Ranking antibody variants against TFB5

The target is TFB5 from Mortierellaceae, a small subunit of the general transcription and DNA repair factor IIH.

Target sequence: MVKAVKGVVIKCDTSVKEIILGLNQHGNFILEDLDETHVFVDASCVEQLRVDIDQILNENTYNVEEANK

Starting antibody Fv: VH: QVQLQQSGPRLVRPSQTLSLTCAISGDSLSNPLAAWSWIRQSPSRGLEWLGRTLYLSKFRNDYAVSVKSRITVNPDTSRNQFTLQLNSVTPEDTALYYCARTGGPGSGRGLYFDYWGQGTLVTVSS VL: QSALTQPASVSGSPGQSITISCTGTSSNVGFKDNVSWYQQHPDKAPKVLLYEVSKRPSGVSSRFSGSKSGNTASLTISGLQAEDQADYHCSSLTSSRRGVFGGGTKLTVL

A model of the two together, with the target as the first chain:
């Protein structure tokens, strides 16, 4: 049986790809892992995924503003 | 073999804080393939997932909307345990509380509760 | 009110098949195949029967099977036995990474 699934392809670098794979261990939202820089995910999770990725990236980046002060 | 051992008081007065501990053996709290949950069970509401902690570069928490304002789950890696803290309890918080692990790689990649603590019946009463 | 709807009780005779439903929304049961089922005997912690809708962990009888259509998942127990008398719970992980449970179903074996 063919089943239509709404999804979004995320284009990202390999470090963001690792974050997405880690989140998927606890959320199971990946429809297809396409290649090192592309992943197809369930459309319903994109907003939460964006929030989670942004949070993790902010935690991992050096805080240039504080370092300049 | 993974085991979860619960401890904590069984009687809590209204408006106080309910605090329970789940000690882990046979796995690590910081295992990135696992998540560590608190679940409660009452006759009126059945099983109710309260929240979890999991390690993804640091410990991260997810909480049920119904208790989000009152709950904290605290990981303690030095003792390999995690605690439930539920503030401002009422008699409606009377329940059998379980801690549980969400799936490891052993039976596959599923998100299910594969190990459960023994349960702690907590009564909230004056 | 539980997030997922299950019948409060079902009954069957030994040897029969019974089915327990679990109805949610597109954000939980309808979100991917993140549905699991648990059996709970009196005074015991729940024990997983099925995960990812229809997959059985090692040691779970093939008499337990599962399916999903839209926002409704189903647990089927074939060849009903006396020891199947227990409470049955469905669970889902939502698209926001929150766990939810059904209200539970008491199965009586007549």
């Amino acid at each position: 049986m063919v089943k239509a699934v709404k999804g979004v392809v995320i284009k990202c670098d390999t470090s963001v790809k690792e974050i997405i794979l880690g989140l998927n261990q606890h959320g199971n939202f990946i429809l297809e892992d396409l290649d090192e820089t592309h992943v197809f995910v369930d459309a319903s999770c994109v907003e939460q995924l964006r929030v989670d990725i942004d949070q993790i990236l902010n935690e991992n980046t050096y805080n240039v503003e504080e370092a300049n002060k | 073999q993974v085991q979860l051992q619960q401890s904590g008081p069984r009687l809590v007065r209204p408006s106080q804080t309910l605090s329970l501990t789940c000690a882990i053996s046979g796995d690590s709290l910081s295992n990135p393939l696992a998540a560590w949950s608190w679940i409660r069970q009452s006759p009126s509401r059945g099983l109710e997932w309260l929240g979890r902690t999991l390690y993804l570069s640091k410990f991260r928490n997810d909480y049920a909307v119904s208790v989000k304002s009152r709950i904290t789950v605290n990981p303690d890696t030095s003792r390999n345990q995690f605690t439930l803290q539920l503030n401002s309890v009422t008699p409606e918080d009377t329940a059998l509380y379980y801690c549980a692990r969400t799936g490891g790689p052993g039976s596959g990649r599923g998100l299910y509760f594969d190990y459960w603590g023994q349960g702690t019946l907590v009564t909230v009463s004056s | 009110q539980s997030a997922l709807t299950q019948p409060a009780s079902v009954s069957g005779s030994p040897g029969q098949s019974i089915t327990i439903s679990c109805t949610g929304t597109s954000s939980n049961v309808g979100f991917k195949d993140n549905v699991s089922w648990y059996q709970q005997h009196p005074d015991k912690a729940p024990k997983v029967l099925l995960y990812e809708v229809s997959k059985r962990p090692s040691g779970v009888s093939s008499r337990f099977s599962g399916s999903k259509s839209g926002n409704t998942a189903s647990l089927t127990i074939s060849g009903l036995q006396a020891e199947d008398q227990a409470d049955y719970h469905c669970s889902s992980l939502t698209s926001s990474r929150r766990g939810v449970f059904g209200g539970g179903t008491k199965l009586t074996v007549l």

The site is largely helical. The starting design meets the target from Gly22 to Gly27, continues over the loop at Asn28 and Phe29, and also reaches the acidic Asp42, Asp52 and Glu59. Numbering runs sequentially along each chain, not by an antibody scheme.

All structures and binding outcomes here are computational estimates, and none has been measured. Each trial makes substitutions in the best design so far, called the incumbent, and is compared with it.

1. Heavy-chain Ala35 grazes target His26 and heavy-chain Leu54 rests against it, while light-chain Lys32 hydrogen-bonds to target Asn28 and Ile30. How does heavy-chain A35K/L54S with light-chain K32R compare with the incumbent? Result: it probably underperforms. No reliable bound structure emerges, so explanations are tentative, but serine may be too small to cover His26 as leucine does.

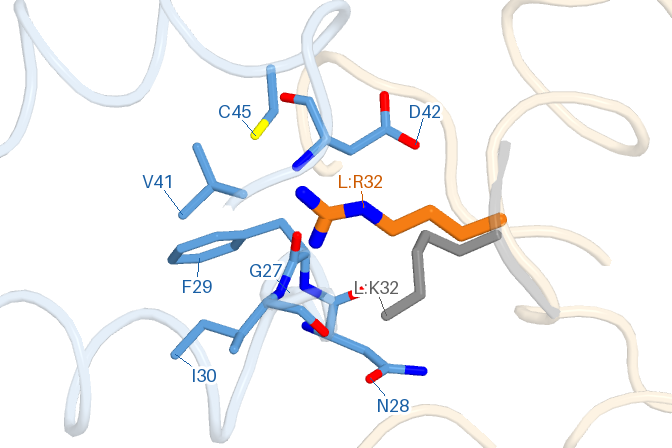
Light-chain K32R on the incumbent's pose near target Asn28, Phe29 and Asp42, with the old side chain gray, the new one orange and target residues blue. Here and below, any dashes link polar atoms that lie close in one sampled model; the description keeps to bonds found in a majority of the models.

2. Heavy-chain Leu33 lies against target Gln25, and heavy-chain Leu56 against target Gly22 and Leu23. Would heavy-chain L33K/L56I bind better or worse? Result: worse; predicted binding drops. The variant's placement is uncertain, and either altered leucine contact could be responsible.

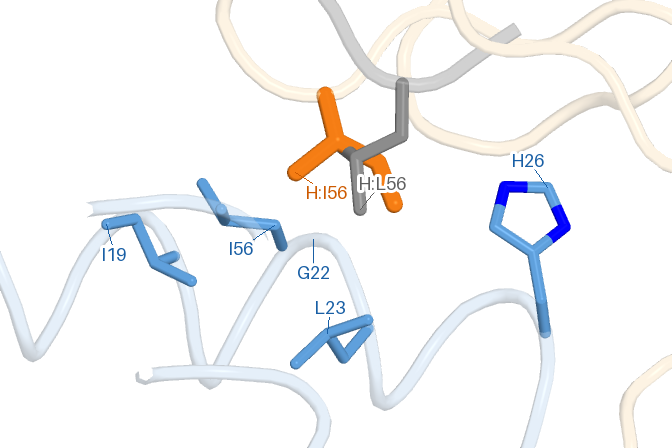
Heavy-chain L56I beside target Ile19, Gly22 and Leu23.

3. Light-chain Asn34 hydrogen-bonds to target Gly27 and Asn28, and light-chain Arg97 forms a salt bridge with target Asp52. Does light-chain N34S/R97K weaken or strengthen binding? Result: it is predicted to weaken it. The new contacts are unknown, though both replacements are shorter and may fall short of their partners.

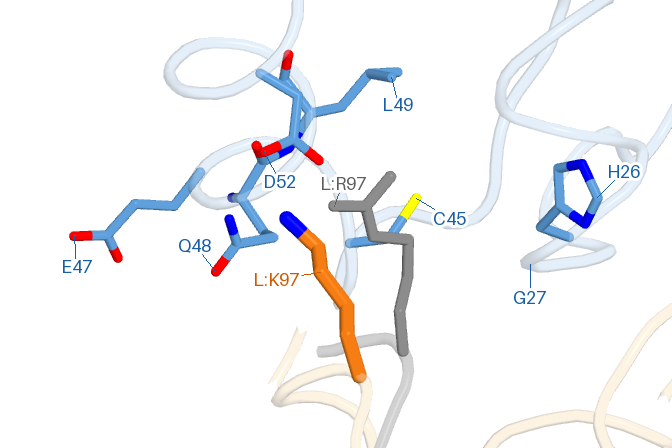
Light-chain R97K on the incumbent's pose, near target Gly27 and Asp52.

4. Heavy-chain Ser57 has no consistent target contact, whereas light-chain Arg97 touches target Gly27 as well as Asp52. What is the verdict on heavy-chain S57T with light-chain R97N? Result: detrimental, by prediction. There is no dependable structure to inspect, but neutral asparagine cannot form a salt bridge, which is a plausible cost.

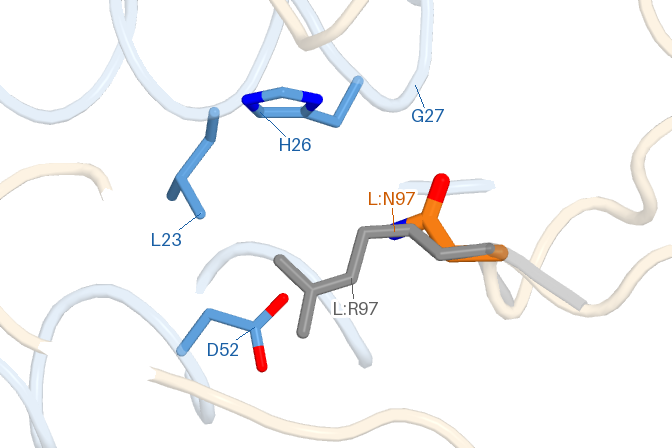
Light-chain R97N on the incumbent's pose, near target Gly27 and Asp52.

5. Heavy-chain Leu111 covers target His26 through Asn28, light-chain Asn34 bonds to the same stretch, and light-chain Val29 makes no lasting contact. Does heavy-chain L111P with light-chain V29D/N34S leave binding unchanged? Result: no, computed binding goes down. The complex is not modelled with confidence. Proline may distort CDR-H3, and serine may lose the asparagine's hydrogen bonds.

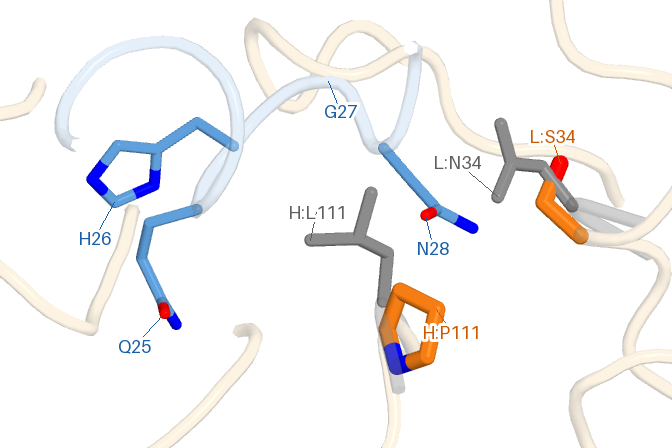
Heavy-chain L111P and light-chain N34S on the incumbent's pose, along target Gln25 to Asn28.

6. Heavy-chain Leu56, in CDR-H2, sits on target Gly22 and Leu23. How does heavy-chain L56I alone compare with the incumbent? Result: it probably does worse. No trustworthy pose shows why. Isoleucine is similarly hydrophobic but branches nearer the backbone, a shape that may not suit its present surroundings.

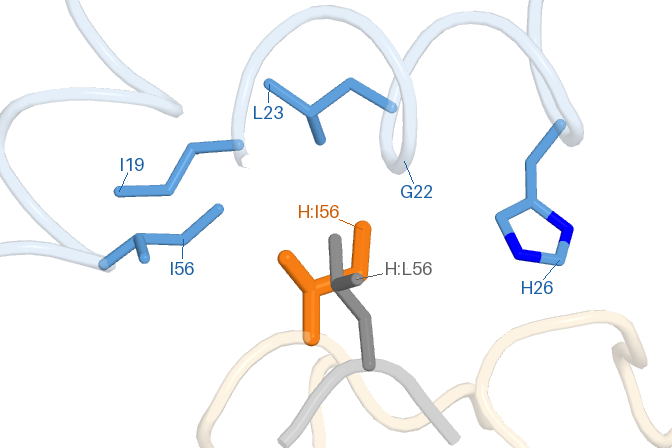
Heavy-chain L56I near target Gly22, Leu23 and His26.

7. Heavy-chain Ala35 only brushes target His26, and heavy-chain Ser57 and Gly108 have no regular partners. Would heavy-chain A35S/S57D/G108T bind better or worse? Result: far better in the prediction, and this variant becomes the incumbent. On the heavy chain, Ser35 still brushes target His26, Asp57 lies against target Ile19, and Thr108 grazes target Gln25. Light-chain Ser95, Arg97 and Arg98 gain contacts with target Ser44, Leu23 and Gln48 respectively, while some contacts with target Asn28 and Ile56 disappear. The whole antibody may be settling differently, and no single substitution can take the credit.

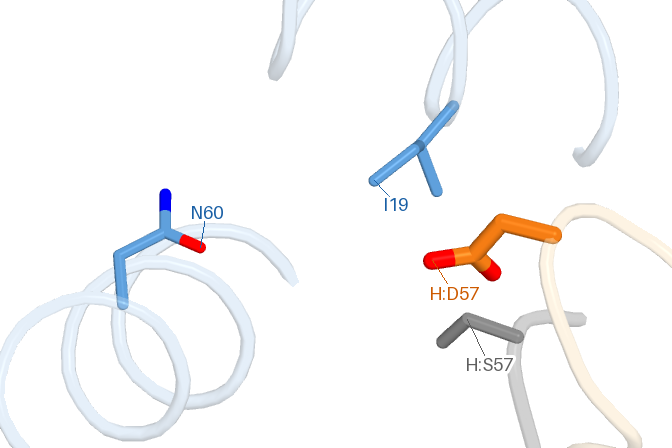
Heavy-chain S57D beside target Ile19 and Asn60.

8. Heavy-chain Arg52 hydrogen-bonds to the backbone of target His26, and heavy-chain Thr108 just reaches target Gln25. What is the verdict on heavy-chain R52S/T108Q? Result: predicted to be strongly detrimental. The variant has no convincing placement. Serine is probably too short for the backbone bond, although the larger glutamine could also contribute.

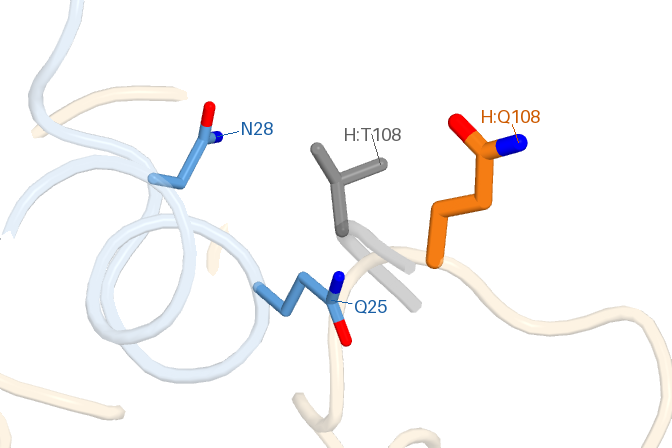
Heavy-chain T108Q on the incumbent's pose, near target Gln25 and Asn28.

9. Heavy-chain R52H/T108H replaces the same partners of target His26 and Gln25 with histidines. Does it leave binding unchanged? Result: no, modelled binding falls sharply. The new contacts cannot be assigned, but a short, mostly neutral ring is likely a poor stand-in for arginine's long, charged hydrogen-bond donor.

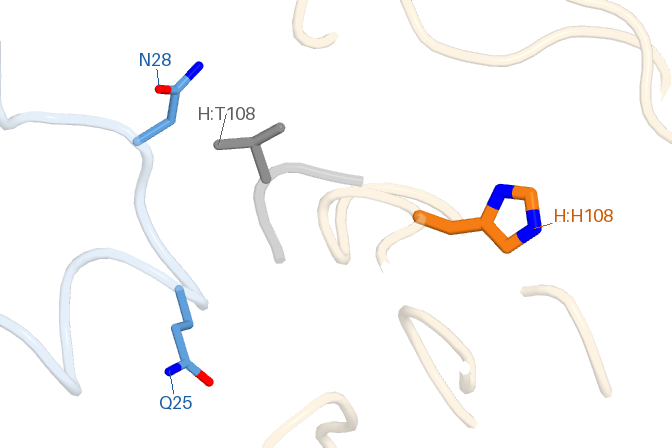
Heavy-chain T108H on the incumbent's pose, near target Gln25 and Asn28.

10. Heavy-chain Leu56 still touches target Gly22 and Leu23, now with heavy-chain Asp57 next door. How does heavy-chain L56I compare with this incumbent? Result: it probably outperforms it, and is carried forward. Isoleucine touches the same two residues, so the contacts do not explain the gain. Since this substitution loses in trial 6, its value appears to depend on the changes from trial 7, perhaps through how CDR-H2 sits.

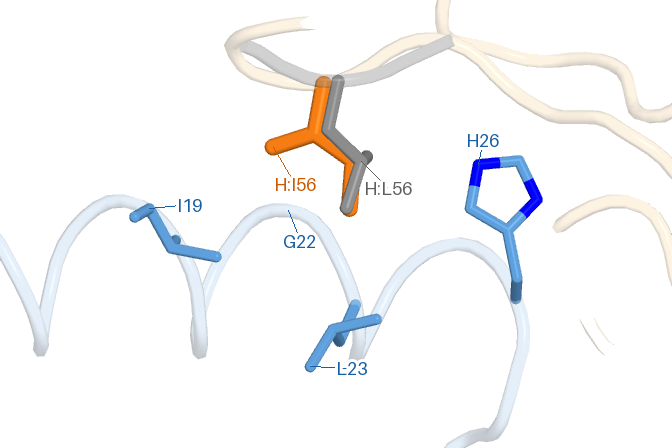
Heavy-chain L56I with target Ile19, Gly22, Leu23 and His26.

11. Heavy-chain R52Y puts an aromatic ring where arginine bonds to the backbone of target His26. Does it weaken or strengthen binding? Result: it greatly weakens predicted binding. No reliable complex is obtained, but this time the position is tested alone. Serine, histidine and tyrosine all accompany large losses, suggesting that arginine's reach and charged tip matter.

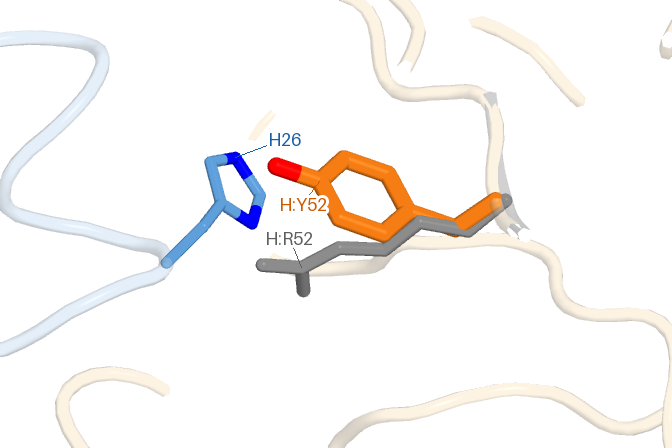
Heavy-chain R52Y on the incumbent's pose, beside target His26.

12. Heavy-chain Ala34 lightly contacts target His26, and heavy-chain Ile56 rests on target Gly22 and Leu23. What is the verdict on heavy-chain A34L/I56T? Result: computed to be highly detrimental. The geometry is uncertain. Leucine may crowd a small space, while threonine keeps isoleucine's branching but offers less hydrophobic surface.

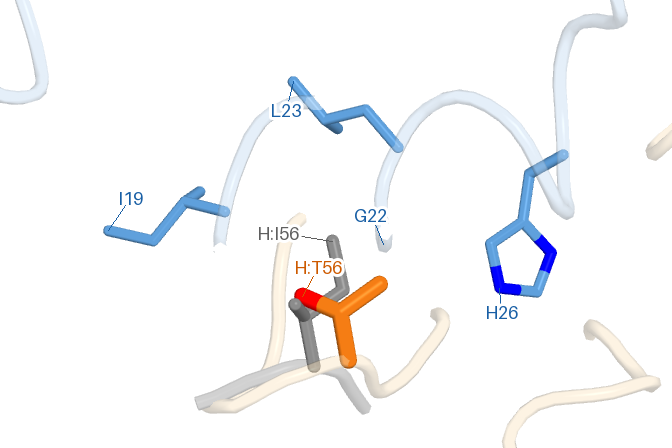
Heavy-chain I56T on the incumbent's pose, near target Ile19, Gly22 and Leu23.

13. Together, heavy-chain Ile56 and Asp57 cover target Ile19, Gly22 and Leu23. Does heavy-chain I56L/D57T leave binding unchanged? Result: no, expected binding drops steeply. The leucine keeps Gly22 and Leu23, but the threonine leaves Ile19 and only grazes target Ile56. The light chain loses packing against target Leu23 and Gln48 while gaining hydrogen bonds to target Asn28 and Ile30. This resembles a partial return to the starting arrangement, hinting that the aspartate helps position the antibody, though undoing trial 10 probably costs something too.

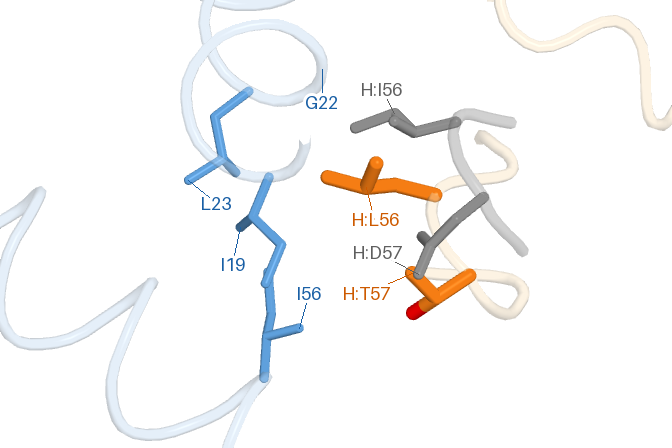
Heavy-chain I56L/D57T among target Ile19, Gly22, Leu23 and Ile56.

14. Heavy-chain Arg109, in CDR-H3, has no stable target contact, and light-chain Ser95, in CDR-L3, touches target Ser44. Would heavy-chain R109L with light-chain S95N bind better or worse? Result: better; predicted binding improves, and both substitutions are kept. The leucine lies against target Asn28, and the asparagine adds a hydrogen bond to the backbone of Ser44. Heavy-chain Leu33 also regains target Gln25, and light-chain Lys32 bonds to the backbone of Asn28. Either the added packing or asparagine's longer polar reach could account for the gain.

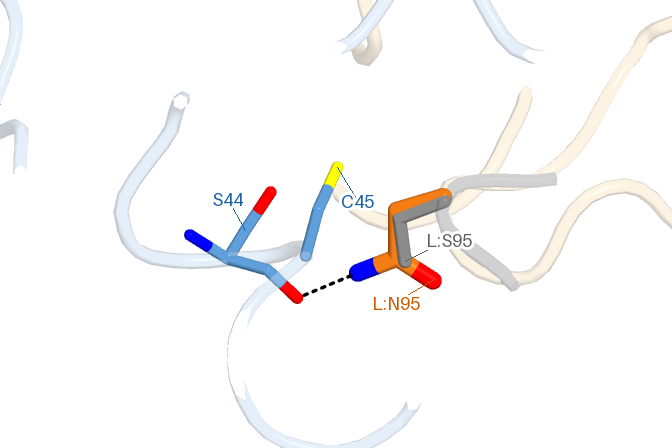
Light-chain S95N beside target Ser44 and Cys45.

15. Heavy-chain Ile56 now spans target Ile19, Gly22 and Leu23, while light-chain Arg97 lies along target Leu23, His26 and Gly27 and pairs with Asp52. Does heavy-chain I56N with light-chain R97K weaken or strengthen binding? Result: it is predicted to weaken it severely. No credible pose is available. Asparagine probably suits the hydrophobic patch poorly, and lysine keeps the charge but lacks arginine's broad, flat tip.

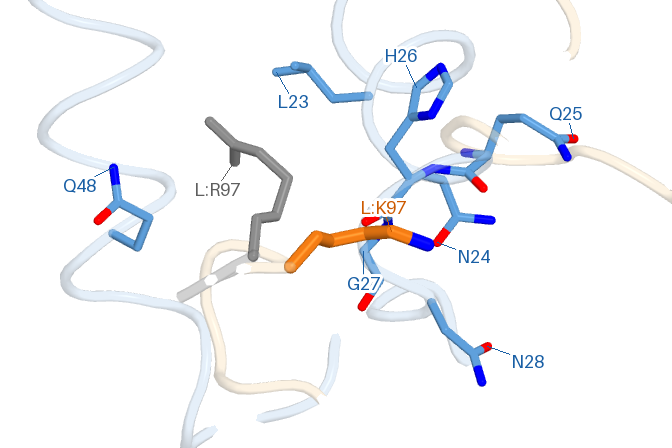
Light-chain R97K on the incumbent's pose, near target Leu23, His26 and Gly27.

The best design overall comes from trial 14 and is predicted to bind far better than the start. It carries heavy-chain A35S/L56I/S57D/G108T/R109L and light-chain S95N, and its interface is modelled with confidence.

Final sequence: VH: QVQLQQSGPRLVRPSQTLSLTCAISGDSLSNPLASWSWIRQSPSRGLEWLGRTLYIDKFRNDYAVSVKSRITVNPDTSRNQFTLQLNSVTPEDTALYYCARTGGPGSTLGLYFDYWGQGTLVTVSS VL: QSALTQPASVSGSPGQSITISCTGTSSNVGFKDNVSWYQQHPDKAPKVLLYEVSKRPSGVSSRFSGSKSGNTASLTISGLQAEDQADYHCSSLTNSRRGVFGGGTKLTVL

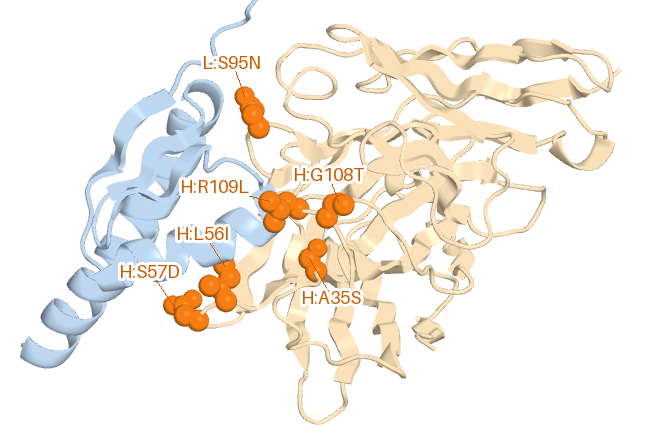
The final complex, with the target pale blue, the binder pale orange and side chains that differ from the start as orange spheres.

What does this target want from a binder? The predictions favor a CDR-H2 fitted to the target helix from Ile19 to His26. On the heavy chain, that means arginine at 52 for the backbone hydrogen bond, leucine at 54 against the histidine, and a hydrophobic residue at 56. Isoleucine is preferred there once heavy-chain Ser35, Asp57 and Thr108 are present.

Around this core, the favored design meets acidic residues with basic ones: light-chain Arg97 pairs with target Asp52, and the untested heavy-chain Lys58 and Arg60 with target Glu59. Heavy-chain Leu109 and light-chain Asn95 are favored together, supplying packing at target Asn28 and a hydrogen bond at target Ser44.

The predictions argue against replacing heavy-chain Arg52. They also disfavor polar residues at heavy-chain 56 and replacements for light-chain Asn34 or Arg97, though that evidence comes only from combined substitutions. Finally, avoid assuming that a conservative swap behaves alike in every background, since even leucine and isoleucine trade places in the predicted ranking.